Engineer: What surface of the target does this binder cover?

Analyst: A largely hydrophobic patch of glutathione S-transferase GstB, where short stretches of helix and loop display prolines and aromatic side chains. The binder is a helical miniprotein of 77 residues. Every structure and outcome here is a computed prediction, with no affinity measurement behind it.

Engineer: The target sequence is MLRILGRANSFNVRKVLWTCAELQIPFQREDWGRGFTPTSRPEFLAINPIGLVPAVVDNGVVLRESNTIVRYLATKYGGDEIYPKDPIKRAHCEQWMDWANYETSISLRGAFLGGMLKEPPWNFPMFVEQGRKLITAEVGQLQTHLESTGQYMCGEMFTVADITIGLVVNRWFSLDFERPHYPAVEQYFEQLSKRPAYIEFVRNGMP

The starting binder is MSVAPLSEREARRLLRALRKAVRYFEREGNDEAADQVAAIALGVVYGEIDPDEALEELGFSSVDELEEYLRENYGID

Predicted starting complex, target first:
Amino acid sequence: MLRILGRANSFNVRKVLWTCAELQIPFQREDWGRGFTPTSRPEFLAINPIGLVPAVVDNGVVLRESNTIVRYLATKYGGDEIYPKDPIKRAHCEQWMDWANYETSISLRGAFLGGMLKEPPWNFPMFVEQGRKLITAEVGQLQTHLESTGQYMCGEMFTVADITIGLVVNRWFSLDFERPHYPAVEQYFEQLSKRPAYIEFVRNGMP
Amino acid sequence: MSVAPLSEREARRLLRALRKAVRYFEREGNDEAADQVAAIALGVVYGEIDPDEALEELGFSSVDELEEYLRENYGID
């Protein structure tokens, strides 16, 4: 049985939960992190010394980093169903996973942690405004890209890129400031919303 | 957001407030936030950023608003 360590409302934990649902992987989830058992506990640090969620345990194998876990599960349990084996198609998926992880984490730190959750130091107005500007520009890049692909991030097939970007897009529409209208992103959001797993684990009312 | 030019006295108040914010962020272990605020303060000191432009970039309309925010949210007098 796959163990997933992390609170169900965590952005990064939800990537793993959504992946498991798409691939029909049974799992047991444990509540760790903010609002639950702190990751500073010795038993958590023995599993993941970085002290961050998610962490997973799969038949004695311990993994951390949500994008790594997503690719691991897709490879081990999904074959090439959502994670292409072709090097070019694979790289295209990975580019978007990396982009989200590097670019949107900083913007959402200000726009979400600072602006919505009021978390110091990111609640300082400069960081909120910087985050809002950055995430707006970044989602504008998604708009342009989605105009060219039609359905999913990497074309006609749902991939691990959509797992990561679907979390970003859900967070985007949850933000508490006036956003520009991005029709292709909106259409993409509604397309993902036709997937039961997206509704269950991502677009489920939790910020 | 429109910010009127600051007097010399207001500019000195601005720099004192930013120094306090930097110390607070450093004390709390938030070095990145401290560094970003410090860079704006240095820009004002070296004349690279006008004090009113710095206030606007920091997200405030006045030094009074900045000082109140620091007091209310971080306990800084």

How do they fit together?

Analyst: The patch spans target Pro120 to Gln130, with Arg109 nearby, so residues numbered above 100 are always the target's. Binder Phe25, Val37, Leu58, Phe60, Leu66, Tyr69 and Tyr74 surround target Phe124. Toward the edges, binder Asn30 rests against Pro121, Ile40 meets Met126, and Glu32 forms a salt bridge with Arg109.

Engineer: Does Phe25Met make the modelled association less stable?

Analyst: No, predicted stability is about the same, so Phe25 stays. In the binder's first helix, methionine lies against target Pro121 and Phe124 as the ring does, with small contact changes elsewhere. A flexible, sizeable hydrophobic side chain appears able to do the same job.

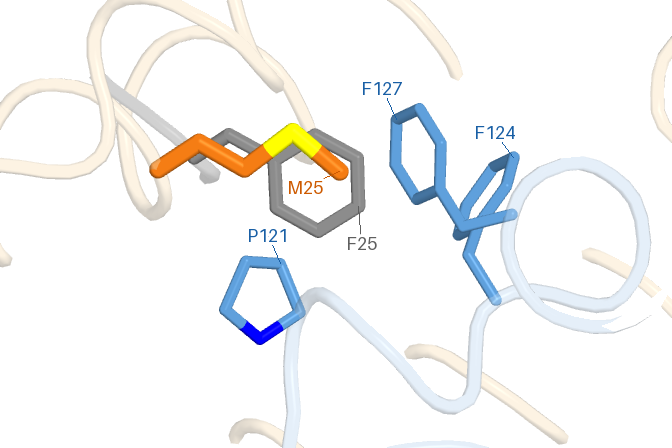
Phe25Met beside target Pro121, Phe124 and Phe127, with the old side chain in gray, the new one in orange and target residues in blue. Here and below, any dashes link polar atoms that lie close in one sampled model; a bond that most other predictions lack is treated as absent in the text.

Engineer: Tell me if Phe60Trp compromises predicted binding.

Analyst: Yes, severely, and it is dropped. Phe60 reaches from a binder loop to target Phe124 and Pro125. With tryptophan, no reliable bound arrangement emerges. The larger ring may not fit among the side chains crowded around Phe124.

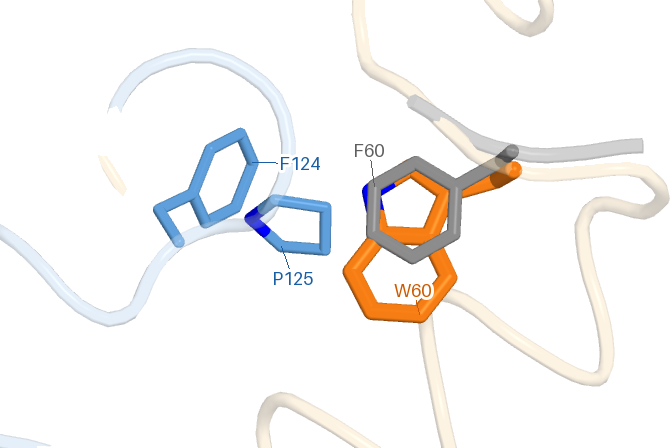
Phe60Trp near target Phe124 and Pro125.

Engineer: Would Phe25Asn leave the binder binding any differently from the best design so far?

Analyst: Yes, far more weakly in the prediction, which yields no trustworthy complex. Phe25 is retained. Since methionine is tolerated, the likely need is for nonpolar bulk against target Pro121 and Phe124, which a short, polar amide cannot supply.

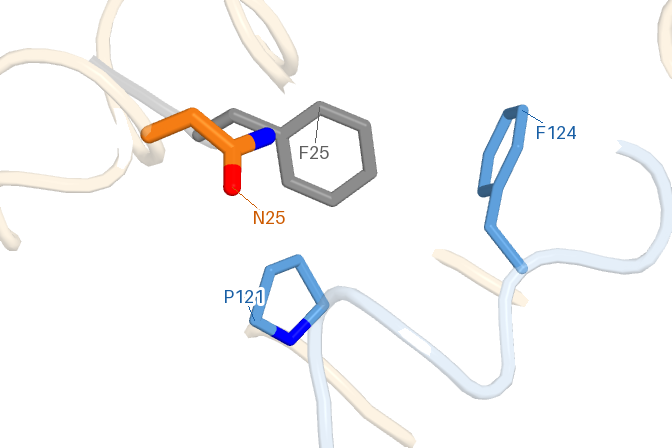
Phe25Asn alongside target Pro121 and Phe124.

Engineer: Imagine a version that differs only by Asn30His. How would its affinity compare?

Analyst: Its predicted affinity is higher, and it becomes the best design so far. Both side chains touch target Pro121 from the loop after the binder's first helix, so no new partner explains the gain. Histidine's flat ring may offer the proline a better surface.

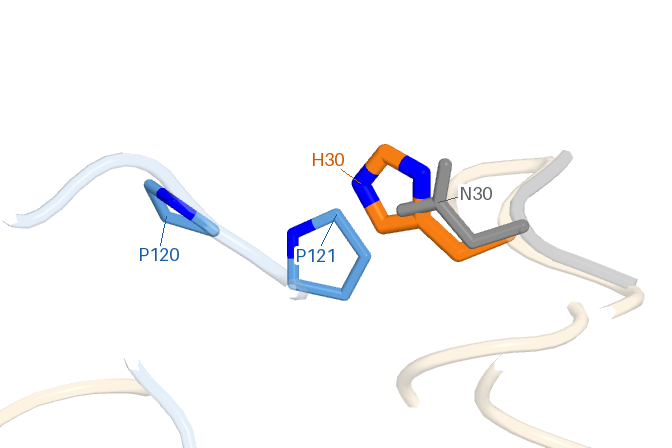
Asn30His next to target Pro120 and Pro121.

Engineer: Does Glu32Leu/Ala33Ser/Leu58Pro destabilize the modelled association?

Analyst: Yes, greatly, and the variant is discarded with no dependable pose. Leucine cannot keep Glu32's salt bridge to target Arg109, and serine adds polarity where Ala33 meets Pro121 and Phe127. Leu58 lies against Phe124 and makes a backbone hydrogen bond with Met126, an arrangement that proline could distort along with the binder's third helix. Any of these could be responsible.

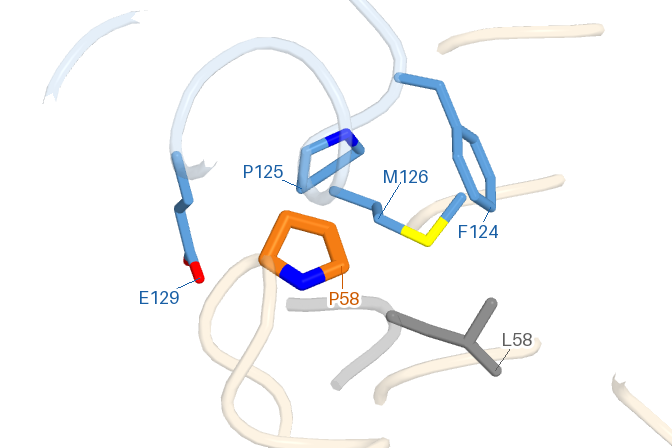
Leu58Pro, with the variant laid onto the earlier design's pose, near target Phe124, Pro125, Met126 and Glu129.

Engineer: Is predicted binding compromised by Arg9Glu/Glu26Leu/Glu28Arg?

Analyst: No, it is intact but no better, so these swaps are left behind. All sit in the binder's first helix without lasting target contact, before or after, which probably explains why even reversed charges matter so little.

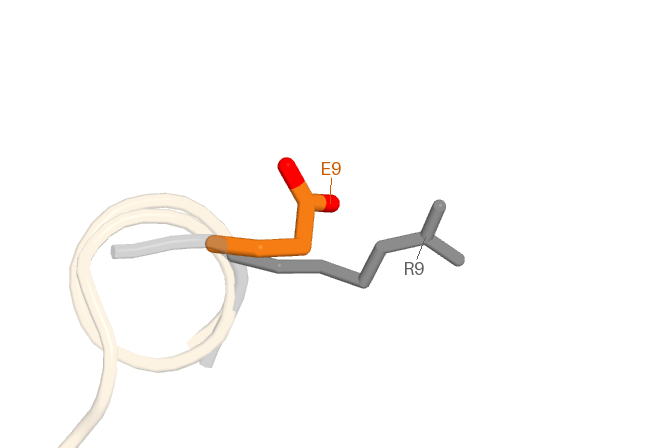
Arg9Glu, with no target residue close enough to draw.

Engineer: Would Glu28Arg alone make the binder bind any differently?

Analyst: No, the prediction is essentially unchanged, and Glu28 stays. Neither side chain engages the target steadily. Tested alone, this swap shows no effect that its companions might have been masking.

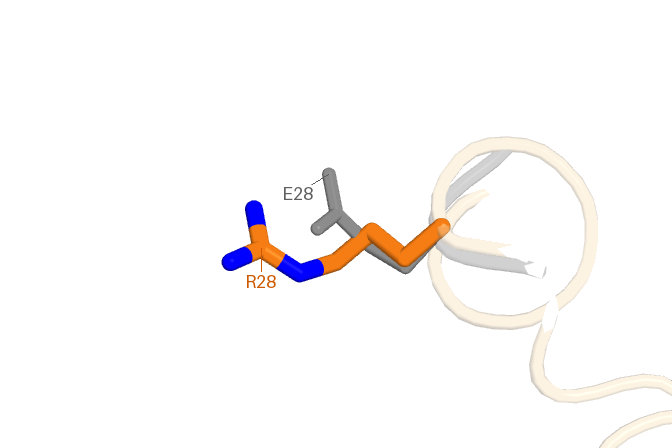
Glu28Arg, with no target residue within drawing range.

Engineer: Suppose the only change is Glu56Ala. How would affinity compare?

Analyst: Predicted affinity is comparable, so it is not adopted. Glu56, in the binder's third helix, has no persistent target partner, and alanine only grazes target Glu129. Removing a negative charge near that glutamate brings no evident benefit.

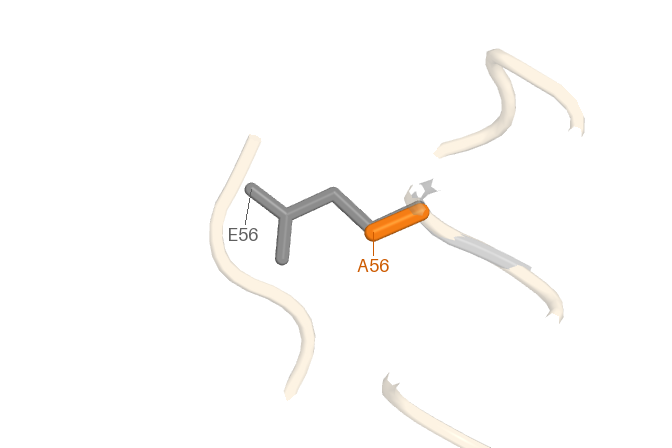
Glu56Ala, shown without target residues because none is close enough to draw.

Engineer: Does Ile40Glu/Glu56Arg/Phe60His make the modelled complex less stable?

Analyst: Yes, much less, with no credible placement on the target, so it is set aside. Glutamate puts a charge where Ile40, in the binder's second helix, meets target Met126. Histidine makes the ring facing Phe124 and Pro125 smaller and more polar. These seem likelier causes than the swap at peripheral position 56, though none is isolated.

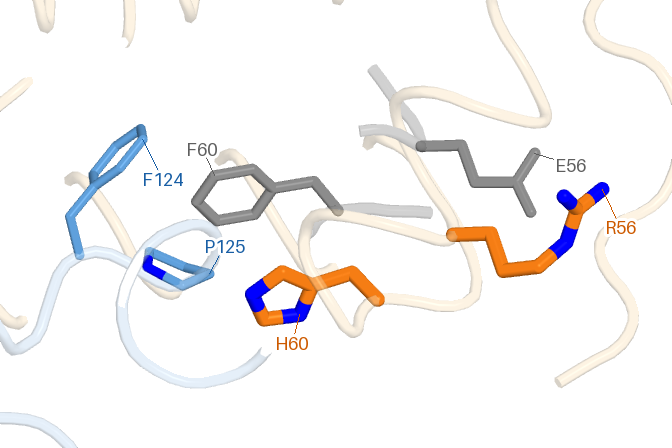
Phe60His and Glu56Arg, with target Phe124 and Pro125.

Engineer: Tell me whether Val37Ile/Tyr69Ala/Tyr74Ala compromises predicted binding.

Analyst: Yes, badly, and it is not kept. The tyrosines in the binder's fourth helix together cover target Pro120, Asn123, Phe124 and Pro125. Ala69 has only a backbone hydrogen bond to Asn123, and Ala74 loses steady contact. The binder shifts, and Glu32 parts from Arg109. Ile37 reaches Phe127 as well as Phe124, and new contacts form along the first helix, but they apparently cannot make up for the missing rings.

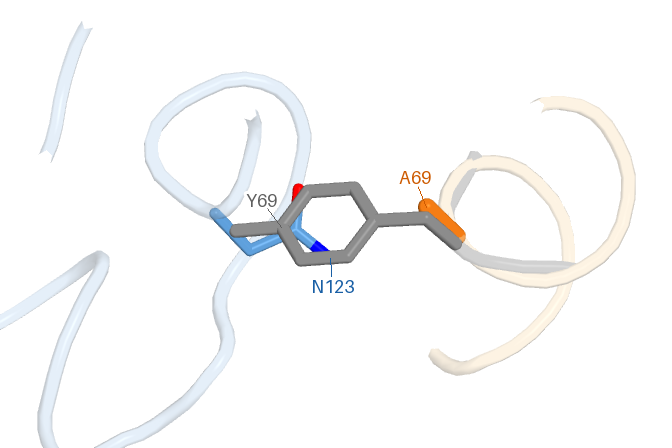
Tyr69Ala near target Asn123, with the old binder laid onto the new pose.

Engineer: Would Asp50Glu change how the binder holds the target?

Analyst: No, predicted binding is much the same, and Asp50 remains. The swap lengthens a side chain in a binder loop while preserving its charge, and neither version has a stable target contact.

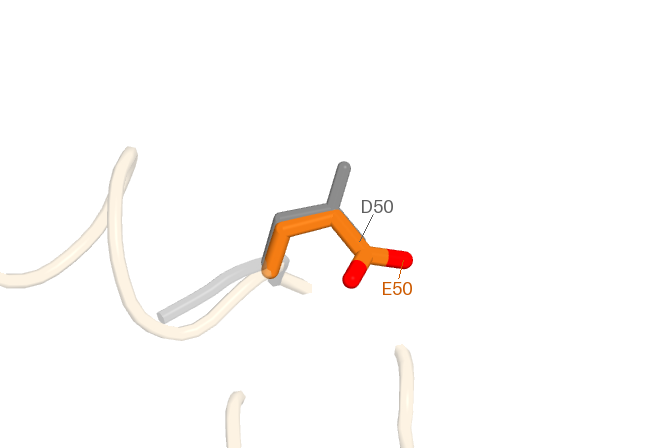
Asp50Glu, with no target residue near enough to show.

Engineer: Picture the binder with Leu58Glu/Phe60Ile/Tyr74Trp. What becomes of its affinity?

Analyst: Predicted affinity is far lower, no convincing complex forms, and the variant is rejected. Each swap alters the pocket for target Phe124: position 58 gains a charge, 60 trades a flat ring for a branched chain, and 74 grows while losing its hydroxyl. Their separate effects are unknown.

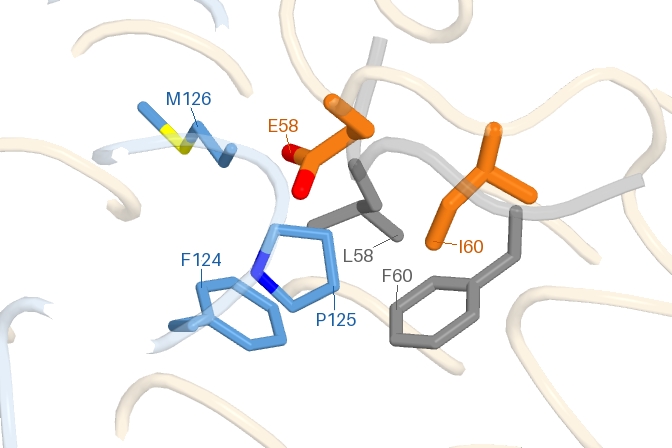
Leu58Glu and Phe60Ile beside target Phe124, Pro125 and Met126.

Engineer: Does Ser2Lys/Ser61Ala/Tyr69Phe make the modelled association less stable?

Analyst: No, it is predicted to be more stable, and this is now the best design so far, His30 included. Phe69 gives up tyrosine's hydrogen bond to the backbone of target Asn123, but lies against that residue and still covers Phe124 and Pro125. Binder Tyr74 loses its hydrogen bond to the Phe124 backbone, and Glu32 leaves Trp122. A wholly nonpolar ring may suit position 69, but the loop swaps at 2 and 61, though making no steady target contact, could also contribute.

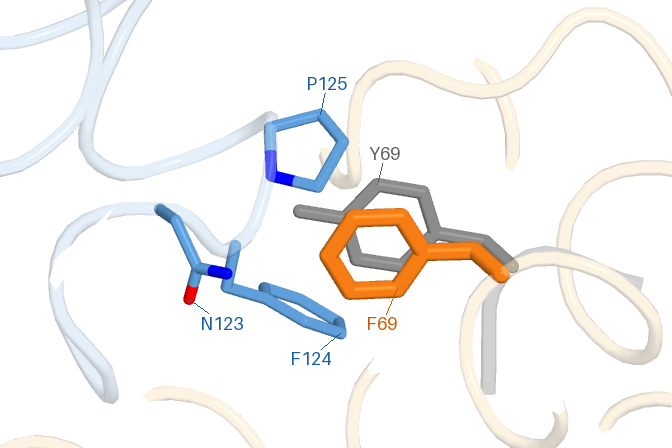
Tyr69Phe against target Asn123, Phe124 and Pro125.

Engineer: Does Glu57Gln/Phe69His/Tyr74Met compromise predicted binding?

Analyst: Yes, by a wide margin, so it goes no further. Position 57 only brushes target Met126 either way. His69 loses Pro125, while Met74 keeps Pro120 and Phe124 but lacks the hydrogen bond to Asn123. Binder Leu66 also leaves Phe124. New contacts, including binder Leu70 with Phe124 and Asn73 with Asn123, do not compensate. The altered aromatic pair is the likely cause, though I cannot divide the blame.

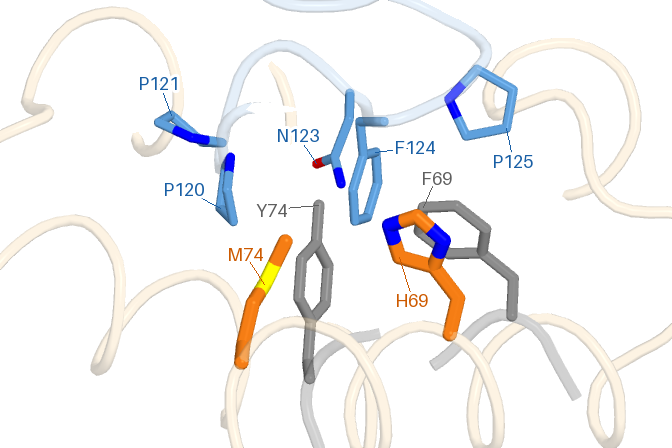
Tyr74Met and Phe69His around target Pro120, Pro121, Asn123, Phe124 and Pro125.

Engineer: Would His30Asn leave the binder binding any differently?

Analyst: Yes, more weakly by prediction, so His30 stays. Asparagine still touches target Pro121, so the contacts alone don't explain it. The reversal does support the earlier result, now favoring histidine in a second background.

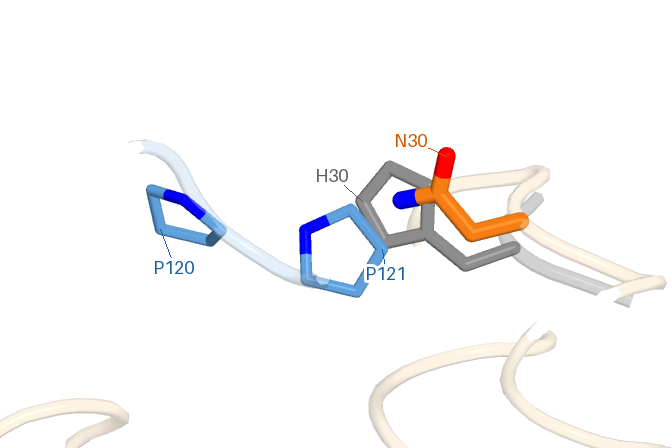
His30Asn beside target Pro120 and Pro121.

Engineer: Which design comes out best overall?

Analyst: The one carrying Ser2Lys/Asn30His/Ser61Ala/Tyr69Phe, with a confidently modelled interface and far better predicted binding than the start. Its sequence is MKVAPLSEREARRLLRALRKAVRYFEREGHDEAADQVAAIALGVVYGEIDPDEALEELGFASVDELEEFLRENYGID

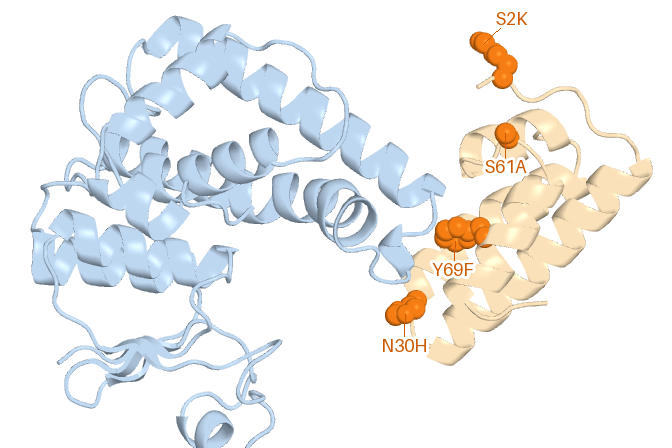
The final complex, with the target pale blue, the binder pale orange and side chains that differ from the start as orange spheres.

Engineer: What does this target want from a binder?

Analyst: The predictions favor a close-fitting hydrophobic pocket for target Phe124, built from binder Phe25, Val37, Leu58, Phe60, Leu66, Phe69 and Tyr74. Position 25 takes phenylalanine or methionine, and 60 does best with phenylalanine. They favor histidine over asparagine at 30, against Pro121. The best design also has a nonpolar ring at 69 and a tyrosine at 74 hydrogen bonding to Asn123, and it retains Ala33 and Gln36 against Phe127, Ile40 against Met126 and Glu32 paired with Arg109, though none of these is tested alone.

The predictions argue against asparagine at 25 and tryptophan at 60. With less certainty, since the swaps come in groups, they discourage charges at 40 or 58, proline at 58, and replacing the aromatic pair at 69 and 74 with smaller side chains. Changing charges away from the interface offers little predicted gain on its own.